The target was the bacterial ribonuclease VapC.

Target sequence: MSYFDSAYIAKFYVDEPDSEAVRRLAERLARVHCCALGRIEVAGVFHRKWREGAFSEREFHEVLAQFTDDCTAGLWTWLSVTDRLIANAAESLRTLSKRITIRSSDALHLACAREHGLRRVYTNDRRMLRAAPAFGIEAMGI

Starting nanobody (VHH), numbered sequentially rather than by an antibody scheme: EVQLVESGGGVVQPGGSLRLSCVASRITDGLRLVAWYRQTPGNQRDWLATISTEDETDYADSVKGRFTVSRDNAKNTVYLQMNSLRPEDTALYYCRDIWHGYWGQGTLVTVSS

Predicted complex (target, then binder):
């Protein structure tokens, strides 16, 4: 079982240079996990594509409806954001090397994967890739 | 055009078994990531099981231990074996090829005395 960052989940629905490779990866996995924050982040990718002109208004609403249906149908396993998770993510930042830059959302994703024993995280984000070992996570891109 | 066809539905008594089939027409590389769902009138589709291209499987808690998903690549077919059927399993059953986003038309399963 594997963890996708929200950008990887978004690639399932949009056409970017690596989207086909991500879809083929997802085809090999029976269950993909992501922190529940990722639902907003994926919707944000679709909204940005609409704002930038990559989606028409119709395409934006269609893709968001499809994503909503997939979430409701249980295609993605969304892991809860709890007070405990937030505290654990903050503690991880407290001990993280000052040389390592990550966003608070990235720390939340890595802490979420750790809390659920999901030791492998798929991401192309260089900051997450660099920070992941401090969380006990093997992060990788395609 | 790609179409998915479910079959194998029918009427069965509680405790009985059925095997559903999902066959795709006109998919050159066959079925890939396939999930089974069910739907009762007035409700959303509920996910039941998924099978990957590597034959990894996952199940909803409500069917785990009773339902088994499998594939036969030679026949371009995915199966859902349903055992120990209960009246609450009565529903319209769908398969979906997630890679292509297609839905089948569904096959009705009725579990009743």
């Amino acid at each position: 079982m594997s963890y996708f960052d929200s950008a990887y989940i978004a690639k399932f629905y949009v056409d970017e240079p690596d989207s086909e490779a991500v879809r083929r990866l997802a085809e090999r996995l029976a269950r993909v996990h992501c922190c529940a924050l990722g639902r907003i982040e994926v919707a944000g990718v679709f909204h940005r594509k609409w704002r930038e002109g990559a989606f028409s208004e119709r395409e934006f609403h269609e893709v968001l409806a499809q994503f909503t249906d997939d979430c409701t149908a249980g295609l993605w396993t969304w892991l809860s954001v709890t007070d405990r998770l937030i505290a654990n993510a903050a503690e991880s930042l407290r001990t993280l090397s000052k040389r390592i830059t990550i966003r608070s959302s990235d720390a939340l994703h890595l802490a979420c994967a750790r809390e659920h024993g999901l030791r492998r995280v798929y991401t192309n984000d260089r900051r997450m890739l660099r920070a992941a070992p401090a969380f006990g996570i093997e992060a990788m891109g395609i | 055009e790609v179409q998915l066809v479910e079959s194998g539905g029918g009427v069965v008594q509680p405790g009985g078994s059925l095997r559903l089939s999902c066959v795709a027409s006109r998919i050159t590389d066959g079925l890939r990531l396939v999930a089974w769902y069910r739907q009762t009138p007035g409700n959303q589709r509920d996910w039941l099981a998924t099978i990957s291209t590597e034959d990894e499987t996952d199940y909803a808690d409500s069917v785990k231990g009773r339902f088994t998903v499998s594939r036969d690549n030679a026949k371009n077919t995915v199966y859902l074996q349903m055992n120990s059927l209960r009246p609450e399993d009565t529903a319209l059953y769908y398969c979906r090829d997630i890679w292509h986003g297609y839905w089948g038309q569904g096959t009705l399963v009725t579990v009743s005395s």

All structures and effects on binding described here were computed, reflecting a structure prediction model's assessment of the interface, and none was measured.

The first round changed arginine 32 to tyrosine in CDR1 and serine 52 to glutamate in CDR2, and the variant was predicted to bind worse than the starting design. Neither nanobody could be placed reliably on the target, so contacts offered no explanation. The starting design remained the incumbent, the best design so far.

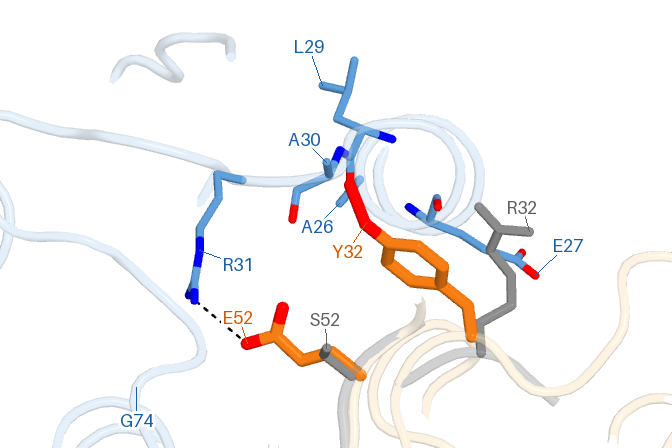
Arginine 32 to tyrosine and serine 52 to glutamate near target Glu27, Leu29 and Ala30, with the old binder laid onto the new pose (old side chains gray, new ones orange, target residues blue). The close-ups each come from a single predicted structure, whose polar contacts are dashed; the text follows the consensus of the predictions, so the two can differ.

Round 2 changed leucine 33 to lysine in CDR1 and tryptophan 99 to arginine in CDR3. This variant was predicted to bind far better and became the incumbent. A defined pose emerged, in which Lys33 hydrogen-bonded to the target backbone at Ala26 and Leu29 and lay against target Glu27 and Ala30. Arg99 formed salt bridges with target Glu20 and Glu27 and rested on Arg23 and Glu27, although near the like charge of target Arg24. The new cations plausibly suited the acidic side chains of this helix and the exposed carbonyls at its end, but their contributions were not separated here.

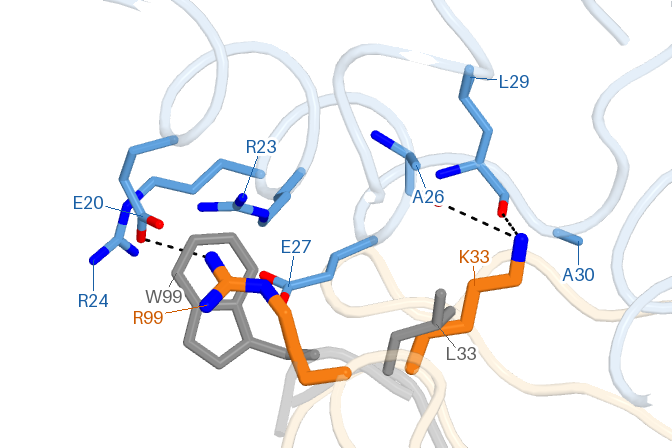
Leucine 33 to lysine and tryptophan 99 to arginine, with target Glu20, Arg23, Ala26, Glu27 and Leu29.

In round 3, glutamate 56 to aspartate in CDR2 and isoleucine 98 to glutamate in CDR3 left predicted binding about the same, and neither was kept. The shorter Asp56 preserved the packing and backbone hydrogen bond with target Ala30. Ile98 had touched target Phe12, Ala26, Glu27 and Leu75, whereas Glu98 reached only Leu75, suggesting that the isoleucine's broader contact was worth little.

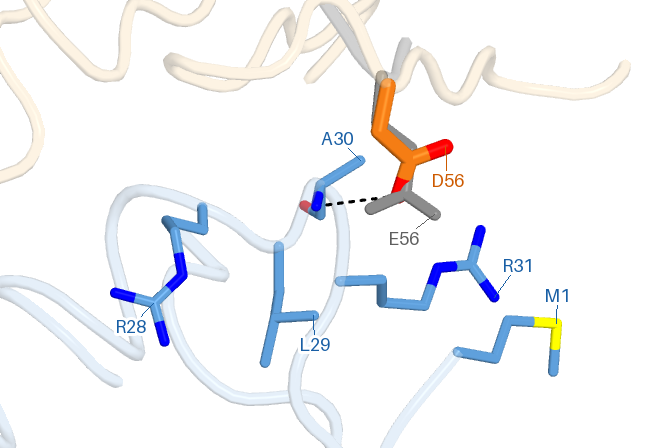
Glutamate 56 to aspartate beside target Leu29, Ala30 and Arg31.

With isoleucine 98 to alanine alone, the round 4 variant was predicted to bind better, and the mutation was carried forward. Ala98 only grazed target Phe12 and Leu75, while binder Lys33 gained contact with Leu75. Removing a branched side chain may have let neighboring residues settle against the target, outweighing the lost hydrophobic packing.

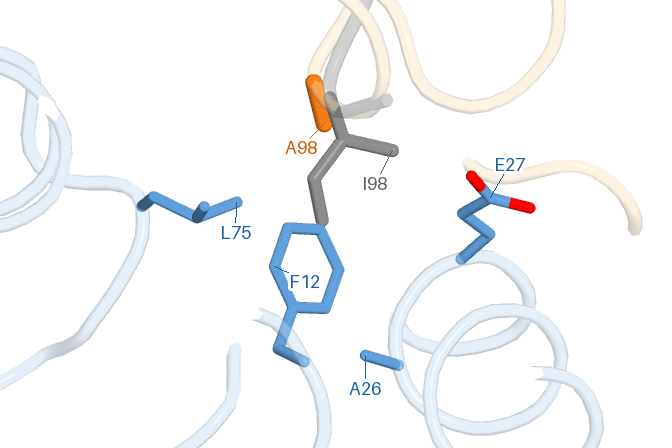
Isoleucine 98 to alanine, with target Phe12, Ala26, Glu27 and Leu75.

Round 5 combined lysine 33 to methionine with arginine 99 to lysine, giving a design predicted to bind far worse than the incumbent. It no longer had a dependable pose. Methionine lacks the amino group that Lys33 offered to the target backbone, and lysine, though still positive, may span target Glu20 and Glu27 less well than arginine's broad guanidinium group. Either mutation could have been responsible.

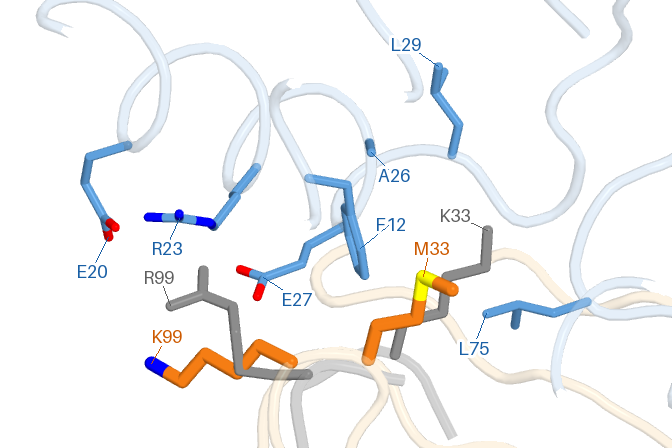
Lysine 33 to methionine and arginine 99 to lysine, with target Glu20, Ala26, Glu27 and Leu29.

Arginine 32 to histidine and arginine 99 to tyrosine followed in round 6, and the variant was predicted to bind far worse. His32 still touched target Glu27, but a hydrogen bond replaced the salt bridge. Tyr99 lay against target Phe12, Ala26, Glu27 and Leu75 and hydrogen-bonded to the Ala26 backbone, giving up the ion pairs with Glu20 and Glu27. The added packing apparently could not compensate for losing both positive charges.

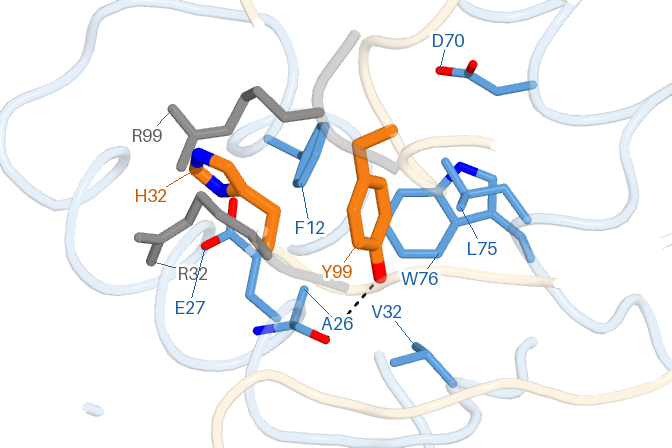
Arginine 32 to histidine and arginine 99 to tyrosine near target Phe12, Ala26, Glu27 and Leu75, with the old binder laid onto the new pose.

Round 7 changed aspartate 29 to glutamate in CDR1, with essentially no effect on predicted binding. Neither acid made a persistent target contact in these models, consistent with a small change in length mattering little. The incumbent kept Asp29.

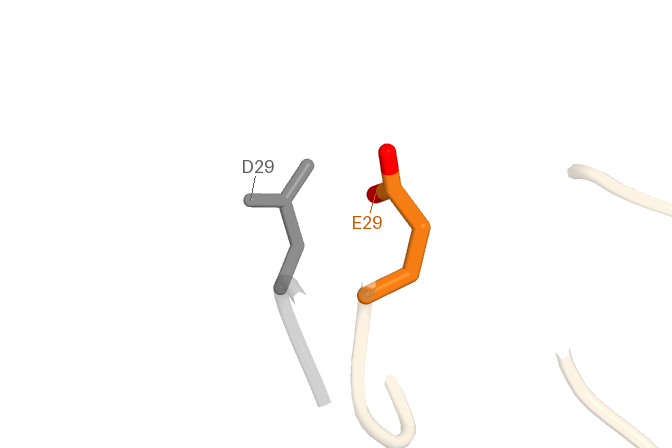
Aspartate 29 to glutamate, with no target residue close enough to be drawn.

The round 8 variant, carrying arginine 32 to leucine in CDR1 and arginine 96 to phenylalanine in CDR3, was predicted to bind far worse. In the incumbent, Arg32 paired with target Glu27, while Arg96 paired with Asp69 and Asp70 and touched Ala73 on another helical stretch of the target. Hydrophobic replacements could form none of these salt bridges, which may explain why the binder's placement became uncertain.

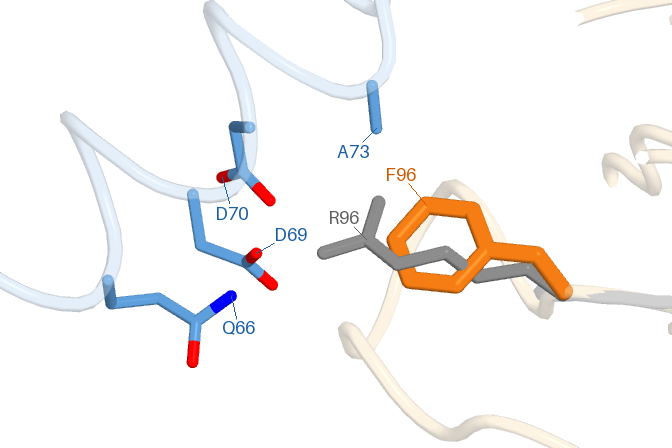
Arginine 96 to phenylalanine near target Gln66, Asp69, Asp70 and Ala73, with the variant laid onto the earlier design's pose.

Round 9 introduced threonine 28 to proline in CDR1 and glutamate 54 to aspartate in CDR2. The result was predicted to bind better, and both mutations entered the incumbent. The contacts did not explain the gain: binder position 28 had no lasting target contact before or after, Asp54 leaned on target Arg28 as Glu54 had, and binder Lys33 lost its contact with target Leu75. Proline and a shorter acid might have made the loops less mobile.

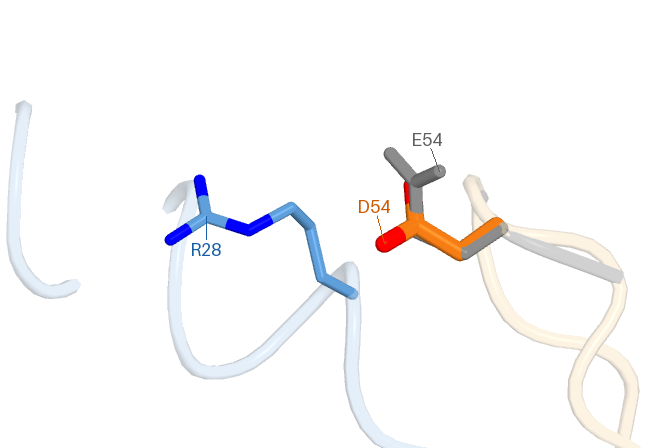
Glutamate 54 to aspartate beside target Arg28.

In round 10, lysine 33 to leucine and aspartate 54 to glutamate restored two starting residues, and the design was predicted to bind far worse. Leu33 still lay against target Glu27 but could not hydrogen-bond to the backbone of Ala26 and Leu29. Either acid at binder position 54 touched target Arg28, so the visible loss was at position 33, although both mutations may have contributed.

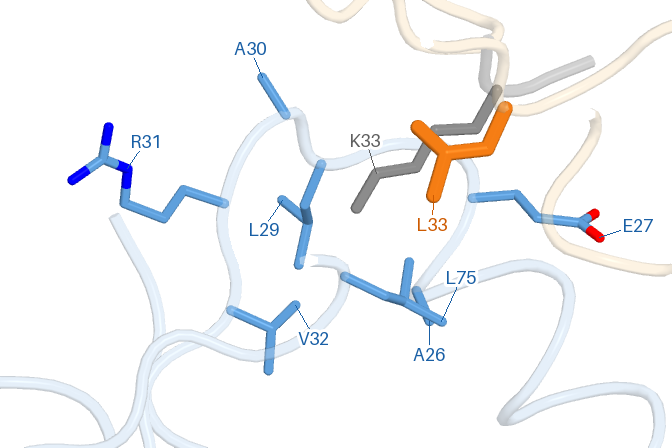
Lysine 33 to leucine, with target Ala26, Glu27, Leu29 and Ala30.

Alanine 98 to valine, in round 11, gave a variant predicted to bind worse. Val98 pressed against target Leu75, where alanine had only brushed Leu75 and Phe12. As alanine had also outperformed isoleucine, this CDR3 position seemed to favor small size over additional hydrophobic contact.

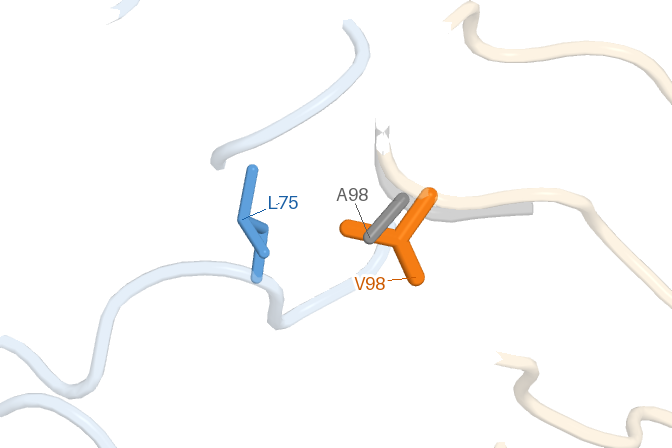
Alanine 98 to valine beside target Leu75.

Round 12 changed lysine 33 to leucine on its own, and the design was predicted to bind worse. The hydrogen bonds to the target backbone at Ala26 and Leu29 disappeared again. New contacts elsewhere, binder Arg32 against target Arg24 and a salt bridge from binder Asp54 to target Arg28, did not make up the difference. This isolated a benefit of Lys33, and the milder decline than in round 10 suggested that Asp54 was preferable to glutamate, at least alongside Leu33.

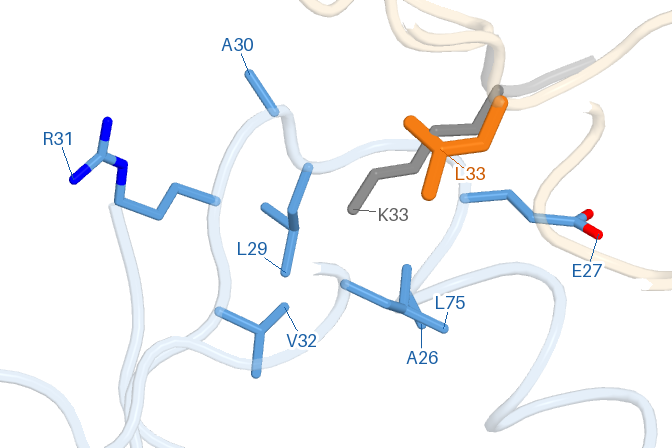
Lysine 33 to leucine, with target Ala26, Glu27, Leu29 and Leu75.

Predicted binding was about unchanged by threonine 57 to isoleucine in round 13, and the incumbent stood. Both side chains at this CDR2 position merely skimmed target Ala30, so the more hydrophobic one probably had little surface to bury.

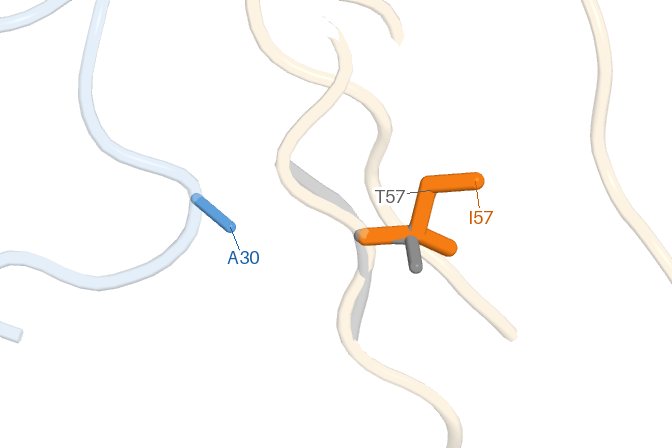
Threonine 57 to isoleucine beside target Ala30.

Round 14 paired arginine 32 to lysine with serine 52 to glycine, a combination predicted to bind worse. Lys32 touched target Glu27 but, despite its charge, made no salt bridge. Ser52 had hydrogen-bonded to the backbone of target Arg28 and nestled against Arg28 and Leu29, whereas glycine scarcely reached the target. Binder Asp29 also lost a salt bridge that it made with target Arg24 in the incumbent, and binder Thr53 lost a hydrogen bond to the Glu27 backbone. Other contacts appeared, including binder Asp54 pairing with target Arg28, suggesting a wider shift that could not be assigned to either mutation.

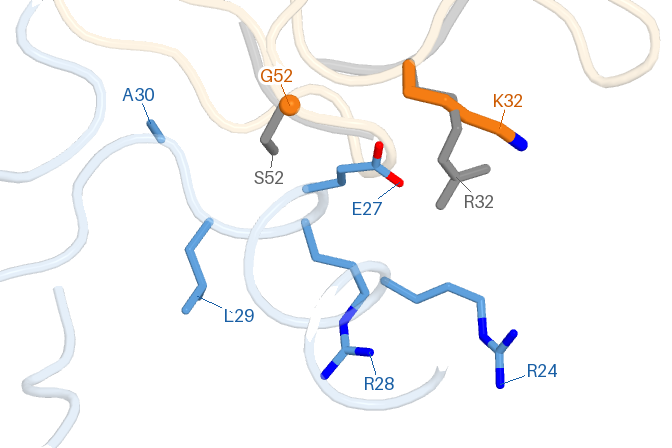
Arginine 32 to lysine and serine 52 to glycine, with target Arg24, Glu27, Arg28 and Leu29.

After arginine 99 to histidine in round 15, the nanobody was predicted to bind far worse. A hydrogen bond to target Glu27 was all that replaced the salt bridges with Glu20 and Glu27 and the packing along Arg23 and Glu27. Histidine is shorter and mostly neutral, so this single mutation pointed to a need for reach and positive charge, even with target Arg24 nearby.

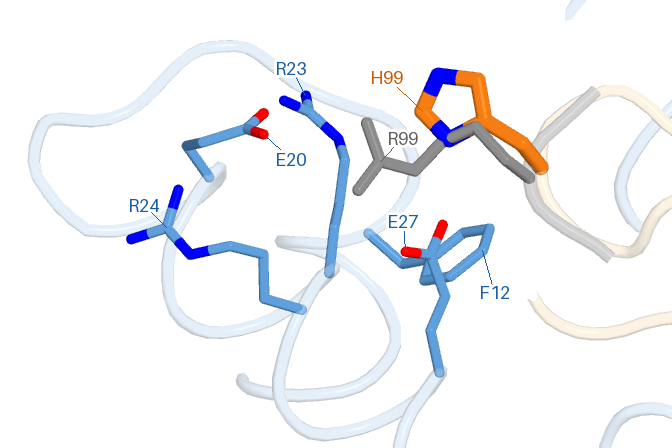
Arginine 99 to histidine, with target Glu20, Arg23, Arg24 and Glu27.

Round 16 changed threonine 53 to glycine in CDR2 and arginine 96 to proline in CDR3, and the variant was predicted to bind far worse. No trustworthy pose remained. In the incumbent, Thr53 hydrogen-bonded to the backbone of target Glu27, partly through its own main chain, and Arg96 paired with target Asp70 and touched Ala73. Besides removing these side chains, glycine and proline could each have altered the shape of a loop.

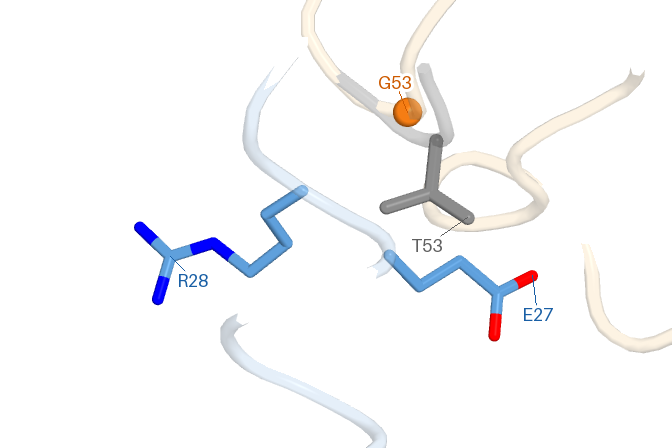
Threonine 53 to glycine beside target Glu27 and Arg28.

In round 17, arginine 32 to tyrosine was the sole mutation, and the design was predicted to bind far worse. Tyr32 stayed against target Glu27 without the salt bridge, and the ion pair between binder Asp29 and target Arg24 was also lost. Occupying the space was apparently insufficient without arginine's charged tip.

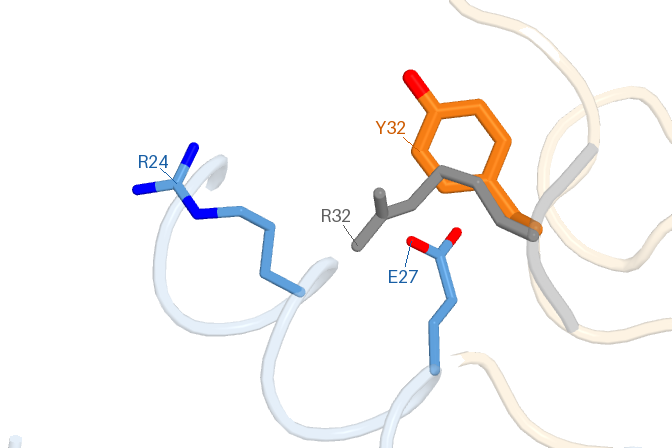
Arginine 32 to tyrosine, with target Arg24 and Glu27.

Round 18 combined threonine 53 to serine with arginine 99 to tryptophan, yielding a variant predicted to bind far worse. Ser53 preserved threonine's hydrogen bonds and packing with target Glu27. Trp99 lay across target Phe12, Arg23 and Glu27 but could not form salt bridges, and a new one between binder Asp54 and target Arg28 did not compensate. Given round 15, position 99 was the likelier cause, although serine was never tested alone.

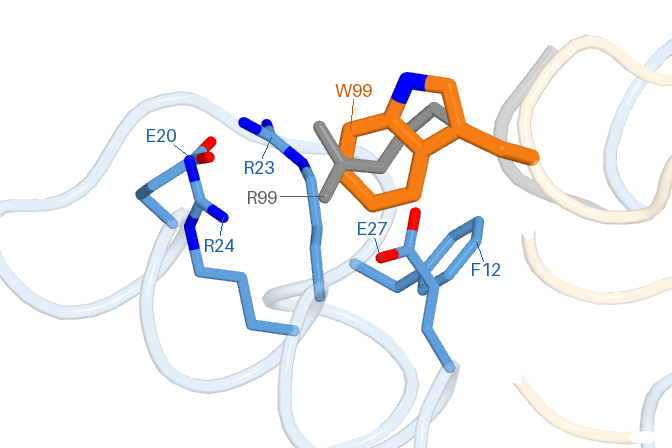
Arginine 99 to tryptophan, with target Phe12, Glu20, Arg23 and Glu27.

The best design overall was the incumbent established in round 9, which had a confidently modelled interface and was predicted to bind far better than the starting nanobody. It carried threonine 28 to proline, leucine 33 to lysine, glutamate 54 to aspartate, isoleucine 98 to alanine and tryptophan 99 to arginine.

Final sequence: EVQLVESGGGVVQPGGSLRLSCVASRIPDGLRKVAWYRQTPGNQRDWLATISTDDETDYADSVKGRFTVSRDNAKNTVYLQMNSLRPEDTALYYCRDARHGYWGQGTLVTVSS

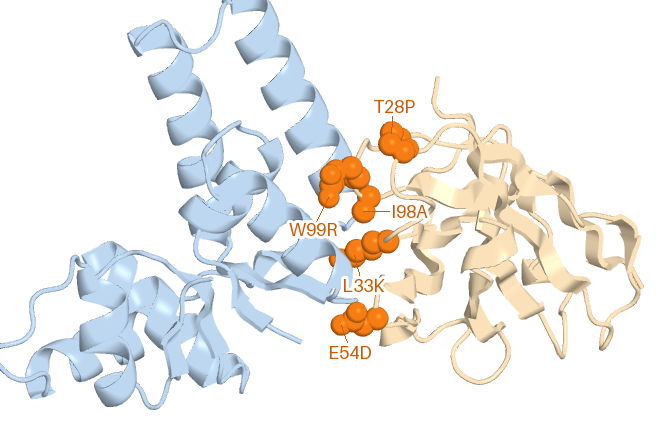
The whole final complex, with the target pale blue, the binder pale orange and side chains that differ from the start as orange spheres.

Taken together, the predictions favored a binder that presented long, positive side chains to the target helix running from Glu20 to Arg28 and to the loop after it. The best-supported choices were binder Arg99 bridging target Glu20 and Glu27, binder Arg32 pairing with Glu27, and binder Lys33 donating hydrogen bonds to the target backbone at Ala26 and Leu29. Replacing any of them alone weakened predicted binding. Beside Arg99, a small alanine was preferred at position 98.

In CDR2, the favored design used the small polar Ser52 and Thr53 to engage the target backbone, with Asp54 against target Arg28, while Arg96 in CDR3 reached target Asp70. These positions were changed only in combination, so their individual importance was less certain. The modelled interface also joined binder Asp29 to target Arg24 and binder Glu56 to target Ala30, and either acid seemed tolerated at both positions. Contacts from framework Tyr37 to target Ala73 and from binder Asp58 to target Arg31 went untested. The predictions argued against aromatic or hydrophobic replacements for the key cations, against assuming that lysine could stand in for arginine, and against branched bulk at position 98, even where it added contact with the target.